# Point mutations in a nanobody against an HTH HARE-type domain-containing protein

The target is an HTH HARE-type domain-containing protein.

Target sequence: MTDIDNYLEIKRELLQAQLKIVYRHQRKTVPHGQKVKRTSNLTIVEDILQNSGQPLHISKIIQIAQKDYGVNLDRDSIVSALIKKINAGKTFIRVAPNTFALKINTEAVDEGGAL

Starting nanobody, numbered sequentially along the chain: QVQLQESGGGLVQAGGSLTLSCAVSGLTSSPIAMGWFRQAPGKEREFVAAITRSGLLIYYTDSVKGRFTISRDNAKNTVFLQMNSLKPEDTAVYYCAAALSFNPRRVPEPSSYDYWGQGTQVTVSS

Backbone model:
Amino acid sequence: MTDIDNYLEIKRELLQAQLKIVYRHQRKTVPHGQKVKRTSNLTIVEDILQNSGQPLHISKIIQIAQKDYGVNLDRDSIVSALIKKINAGKTFIRVAPNTFALKINTEAVDEGGAL
Amino acid sequence: QVQLQESGGGLVQAGGSLTLSCAVSGLTSSPIAMGWFRQAPGKEREFVAAITRSGLLIYYTDSVKGRFTISRDNAKNTVFLQMNSLKPEDTAVYYCAAALSFNPRRVPEPSSYDYWGQGTQVTVSS
Repeated sequence: MTDIDNYLEIKRELLQAQLKIVYRHQRKTVPHGQKVKRTSNLTIVEDILQNSGQPLHISKIIQIAQKDYGVNLDRDSIVSALIKKINAGKTFIRVAPNTFALKINTEAVDEGGAL
Repeated sequence: QVQLQESGGGLVQAGGSLTLSCAVSGLTSSPIAMGWFRQAPGKEREFVAAITRSGLLIYYTDSVKGRFTISRDNAKNTVFLQMNSLKPEDTAVYYCAAALSFNPRRVPEPSSYDYWGQGTQVTVSS
């Protein structure tokens, strides 16, 4: 009983992995896919900060981008882009050195009883 | 063991509405993204919609924009597709998909998704 259940679970996982490989190769041989709106690196950072609900250090943002989104963010490039948005008063704020949040996130907690 | 279970398919007249849902079980945390694909007979499986765990990033194929709405309930690991103003061209098997790692530049690509449901039939009559 347990051995049969274990076999079926392993089989299911293998089939799903094989299906993923097949789809990857379809992309290589027939690169035509449906079009959707492009997502910038800054939009990925926005999604990361929204999901965390609190400020994150840039090192953590880069780690999450790699782990969860498969995207390698160049630190200098992404910090420069964040600073540009912050100086324009848009989307992000800097709450500490190399530590960023969404403007909405900072209203929640990190002011620590100030005012 | 990870399972995706679609429900809510059926037969509906053109101009009608359906809501599809998909529950994910066997995962310890919410998928980074969930989405819907569809496949009509004799055609390739095509992307319909996707949503990230935060709900901030939402994607639709052009043919469904304004008619379909994707949403999710992370507490229940469930994704929904509200389909309004249905057309005969929407007739297909609809597949739920989930991604543990999700590249936003490859949203419509089936290879971006790690787990798939068995599909639910949607038939839109004239």

All structures and outcomes here are predicted by computation, and none is measured.

## L56E

The CDR2 mutant L56E ranks far lower than the starting design. Binder Leu56 rests against target Glu46, Asp47 and Gln50, whereas the mutant has no reliable docked position. A carboxylate beside two acidic target residues is probably repelled.

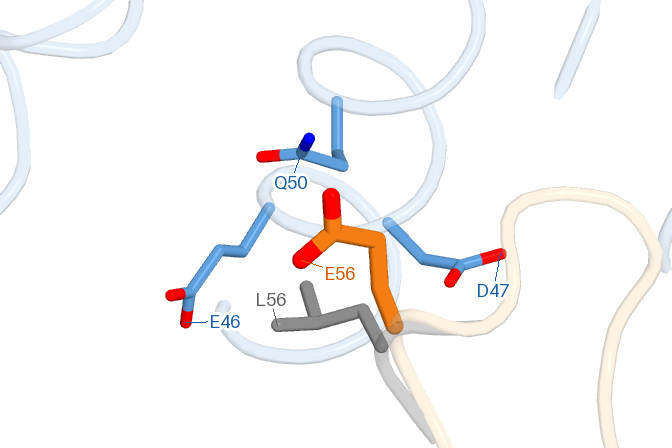
L56E laid onto the earlier pose, with the old side chain in gray, the new one in orange, and target Glu46, Asp47 and Gln50 in blue. Only one of the repeated predictions is pictured each time, with dashes for its possible hydrogen bonds; the text follows the consensus of the predictions, so the two can differ.

## T52R

T52R, also in CDR2, is expected to hurt greatly. Binder Thr52 lies against target Asp47 and hydrogen-bonds to it. Arginine offers a complementary charge, yet no convincing complex emerges, which suggests that it is too long for the site.

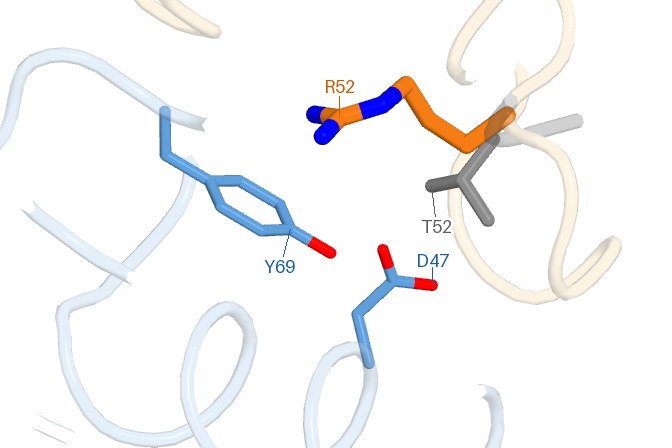
T52R with target Asp47 and Tyr69.

## F102Y

With F102Y in CDR3, the design ranks lower. Either residue forms a hydrogen bond to target Asp68 through backbone atoms alone. Elsewhere, binder Thr52 loses its packing against target Asp47, binder Arg105 meets the like-charged target Arg38, and binder Val2 gains a backbone hydrogen bond to target Arg12. The first two shifts may outweigh the third.

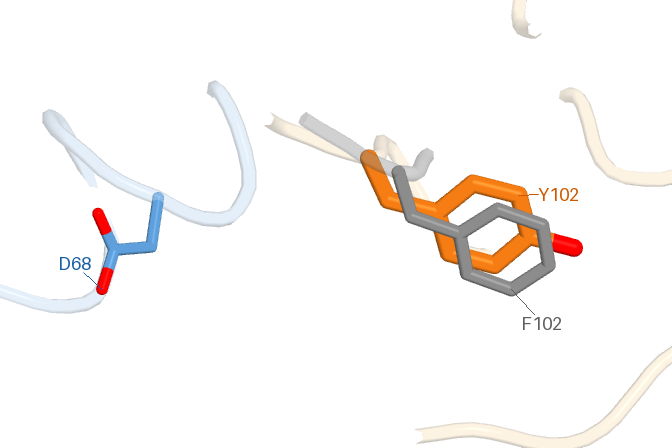
F102Y with target Asp68.

## I32Y

I32Y in CDR1 ranks far below the starting design. Binder Ile32 sits against target Asp68 and Tyr69, and the mutant cannot be placed with confidence. The larger ring may fit poorly where a compact aliphatic side chain sits.

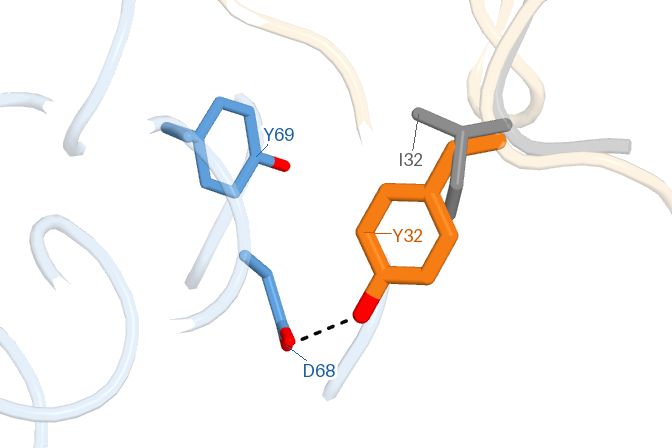
I32Y beside target Asp68 and Tyr69.

## L100M

The CDR3 mutation L100M ranks higher, and this mutant becomes the current lead. Neither leucine nor methionine touches the target consistently. The only new proximity, between binder Arg105 and target Arg38, pairs like charges, so the contacts do not explain the gain.

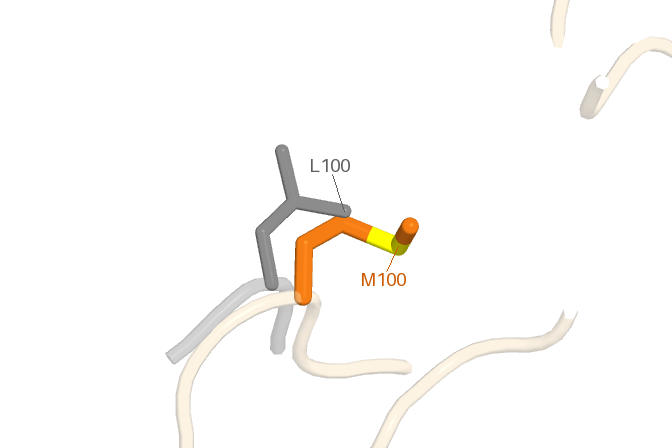
L100M, with no target residue near enough to be drawn.

## S101Y

Added to the current lead, S101Y in CDR3 is expected to hurt substantially. Binder Ser101 hydrogen-bonds to the backbone of target Asp68, while the mutant finds no dependable pose. A broad, rigid ring may be hard to accommodate at this end of the target helix.

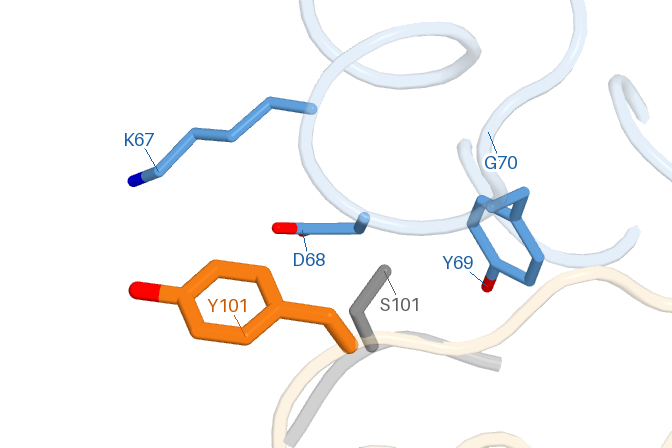
S101Y laid onto the earlier pose, with target Lys67, Asp68, Tyr69 and Gly70.

## T52S

T52S in CDR2 ranks lower than the current lead. Serine keeps the hydrogen bond to target Asp47 but no longer packs against it, suggesting that the threonine methyl group contributes. New backbone hydrogen bonds, from binder Val2 to target Arg12 and from binder Trp116 to target Gln16, apparently do not compensate.

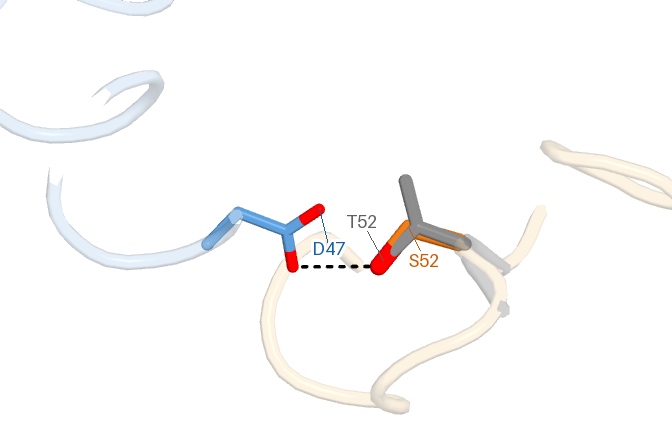
T52S and target Asp47, with the old binder laid onto the new pose.

## R106S

The CDR3 mutation R106S is expected to hurt. Binder Arg106 lies near target Arg27, and serine removes this like-charge pairing without making a lasting contact of its own. However, binder Glu109 loses its salt bridge to the same target arginine, and binder Thr52 its packing against target Asp47. The binder arginine may help hold the loop in a useful shape.

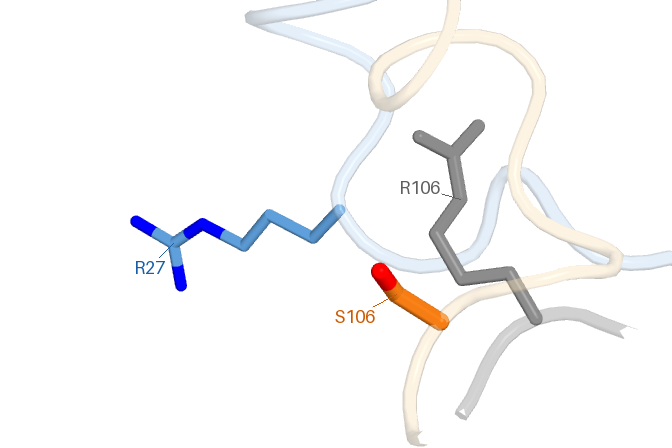
R106S with target Arg27.

## Y59W

Y59W in CDR2 leaves the ranking about level and is not kept. Binder Tyr59 lies against target Val36 and Lys37 and hydrogen-bonds to target Thr39; tryptophan retains only the hydrogen bond. At target Asp68, binder Arg53 gains a salt bridge while binder Ser101 loses its bond to the backbone. Gains and losses may roughly cancel.

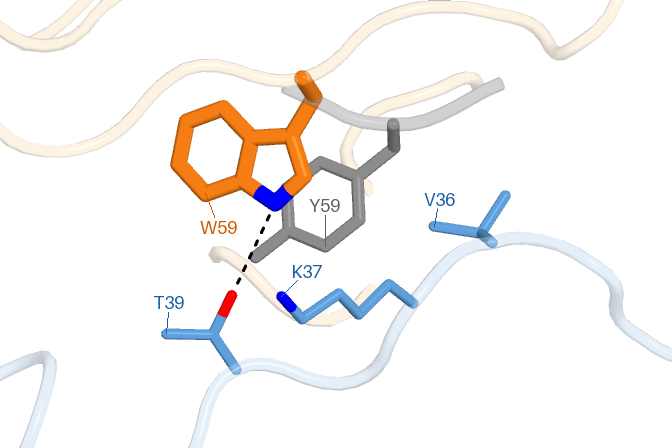
Y59W with target Val36, Lys37 and Thr39.

## I32E

The CDR1 mutant I32E ranks far lower. The packing of binder Ile32 against target Asp68 and Tyr69 gives way to an uncertain pose. Glutamate probably both removes useful nonpolar surface and repels the target aspartate.

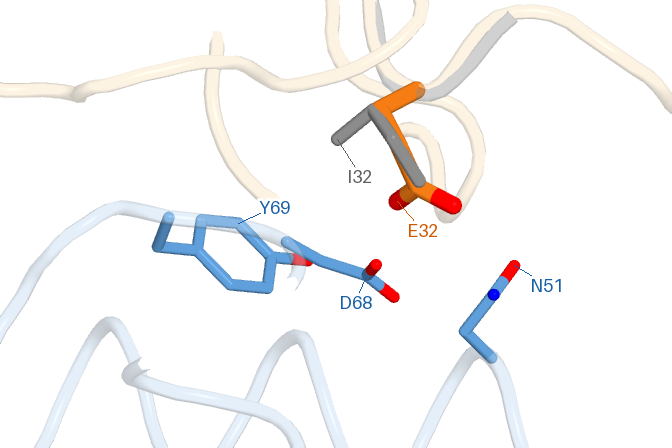
I32E laid onto the earlier pose, with target Asn51, Asp68 and Tyr69.

## F102Y in the L100M background

Made in the current lead, F102Y ranks far lower. The main-chain hydrogen bond between this CDR3 position and target Asp68 persists, and no other contact changes. The added hydroxyl is thus disfavored in both backgrounds, although here the contacts offer no reason.

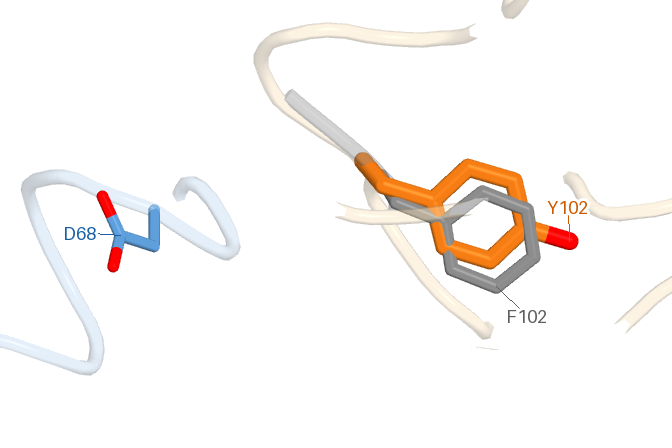
F102Y and target Asp68, with the old binder laid onto the new pose.

## L56Y

L56Y in CDR2 is expected to make little difference, so the current lead stands. Binder Leu56 touches target Glu46 and Asp47 in this background. Tyrosine keeps both contacts, reaches target Gln50 and hydrogen-bonds to the glutamate, while binder Ser101 gains a hydrogen bond to the backbone of target Lys67. The site seems to tolerate a large uncharged residue, but the extra contacts bring no clear benefit.

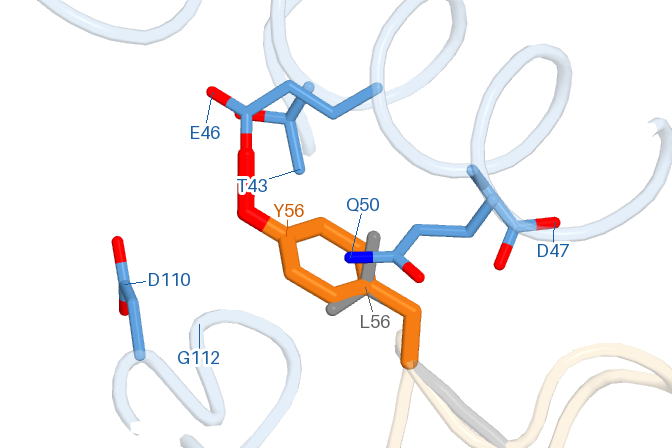
L56Y near target Thr43, Glu46, Asp47 and Gln50, with the old binder laid onto the new pose.

## T52A

With T52A in CDR2, the design ranks much lower. Alanine cannot make the side-chain hydrogen bond to target Asp47 and only grazes that residue and target Tyr69. Binder Leu56 also loses contact with target Asp47, and binder Ser101 its bond to target Asp68, although binder Trp116 gains a backbone hydrogen bond to target Gln16. The milder penalty for serine suggests that the hydroxyl helps anchor CDR2.

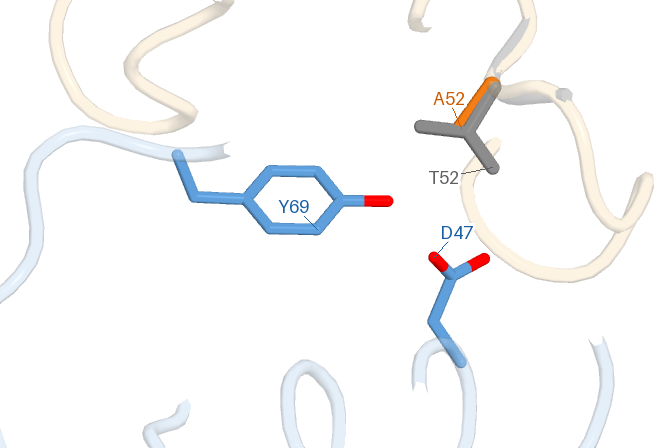
T52A near target Asp47 and Tyr69, with the old binder laid onto the new pose.

## Y59N

Y59N in CDR2 is expected to hurt considerably. Asparagine maintains none of the tyrosine's contacts with target Val36, Lys37 and Thr39, probably because it is too short to reach this loop. Packing is also lost between binder Val107 and target Val36, and between binder Leu56 and target Asp47.

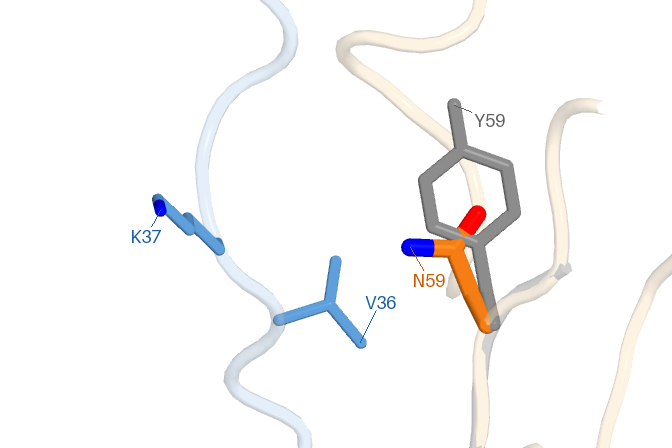
Y59N near target Val36 and Lys37, with the old binder laid onto the new pose.

## S101K

The CDR3 mutant S101K ranks higher and becomes the current lead, with L100M retained. The serine's hydrogen bond to the backbone of target Asp68 is replaced by lysine packing against that residue. A flexible, positive side chain may suit this acidic spot better than a rigid tyrosine does, although no salt bridge is modelled.

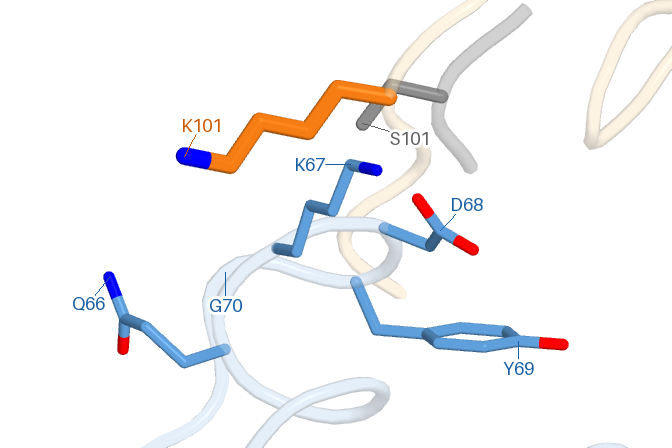
S101K with target Gln66, Lys67, Asp68, Tyr69 and Gly70.

## N103Y

N103Y in CDR3 ranks far below the current lead. Binder Asn103 only brushes target Tyr69, Gly70 and Val71, yet the mutant has no well-defined placement. There may be no room for a ring here, or asparagine may support the conformation of CDR3.

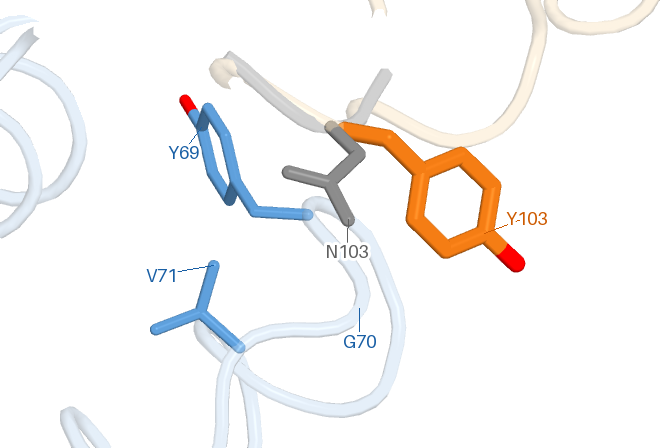
N103Y laid onto the earlier pose, with target Tyr69, Gly70 and Val71.

## I32Y in the L100M/S101K background

In the current lead, the CDR1 mutation I32Y is expected to hurt greatly. This time tyrosine keeps the isoleucine's packing against target Asp68 and Tyr69 and adds a hydrogen bond to the aspartate. These contacts do not account for the drop, but the result in both backgrounds is consistent with a poor fit for the ring.

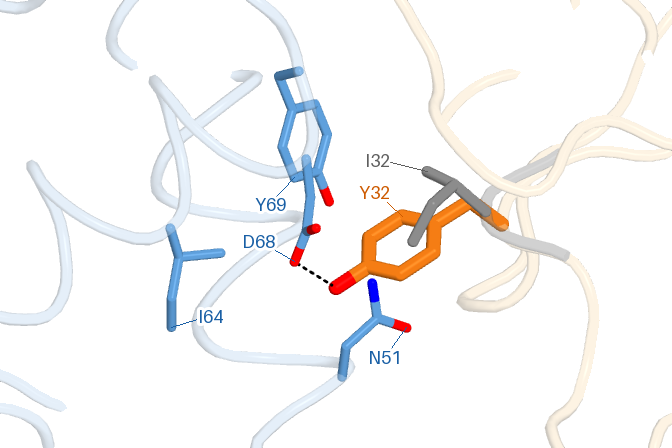
I32Y with target Asn51, Ile64, Asp68 and Tyr69.

## L100M and S101K together

The best design carries L100M and S101K and ranks far higher than the start. Its interface is predicted with moderate confidence.

Final sequence: QVQLQESGGGLVQAGGSLTLSCAVSGLTSSPIAMGWFRQAPGKEREFVAAITRSGLLIYYTDSVKGRFTISRDNAKNTVFLQMNSLKPEDTAVYYCAAAMKFNPRRVPEPSSYDYWGQGTQVTVSS

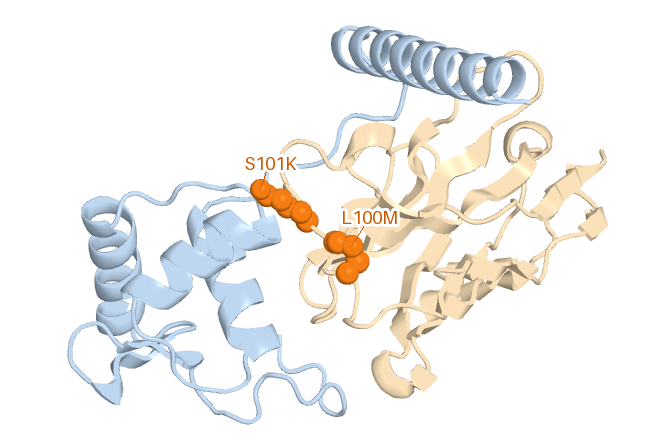
The final complex, with the target in pale blue, the binder in pale orange, and binder Met100 and Lys101 as orange spheres.

## What the predictions favor

At the target helix bearing Glu46 and Asp47, the predictions favor binder Thr52, which supplies both a hydrogen bond and close packing; serine, alanine and arginine all rank lower. Binder position 56 accepts leucine or tyrosine but not glutamate. Along the target loop from Val36 to Thr39, binder position 59 does best with an aromatic residue able to hydrogen-bond, either tyrosine or tryptophan.

Around target Asp68 and Tyr69, the favored binder residues are the compact, nonpolar Ile32, the flexible, positive Lys101, and Phe102, which pairs through its backbone. Binder Met100 is preferred to leucine despite having no stable target contact, and binder Arg106 to serine despite a nearby like charge. Binder Pro104 against target Ile44 and Tyr69, and the salt bridge from binder Glu109 to target Arg27, appear in both the starting and final models, but neither binder residue is tested by mutation.

The predictions argue against acidic side chains facing the target's carboxylates, against shortening binder residues 52 and 59, and against tyrosine at binder positions 32, 101, 102 and 103.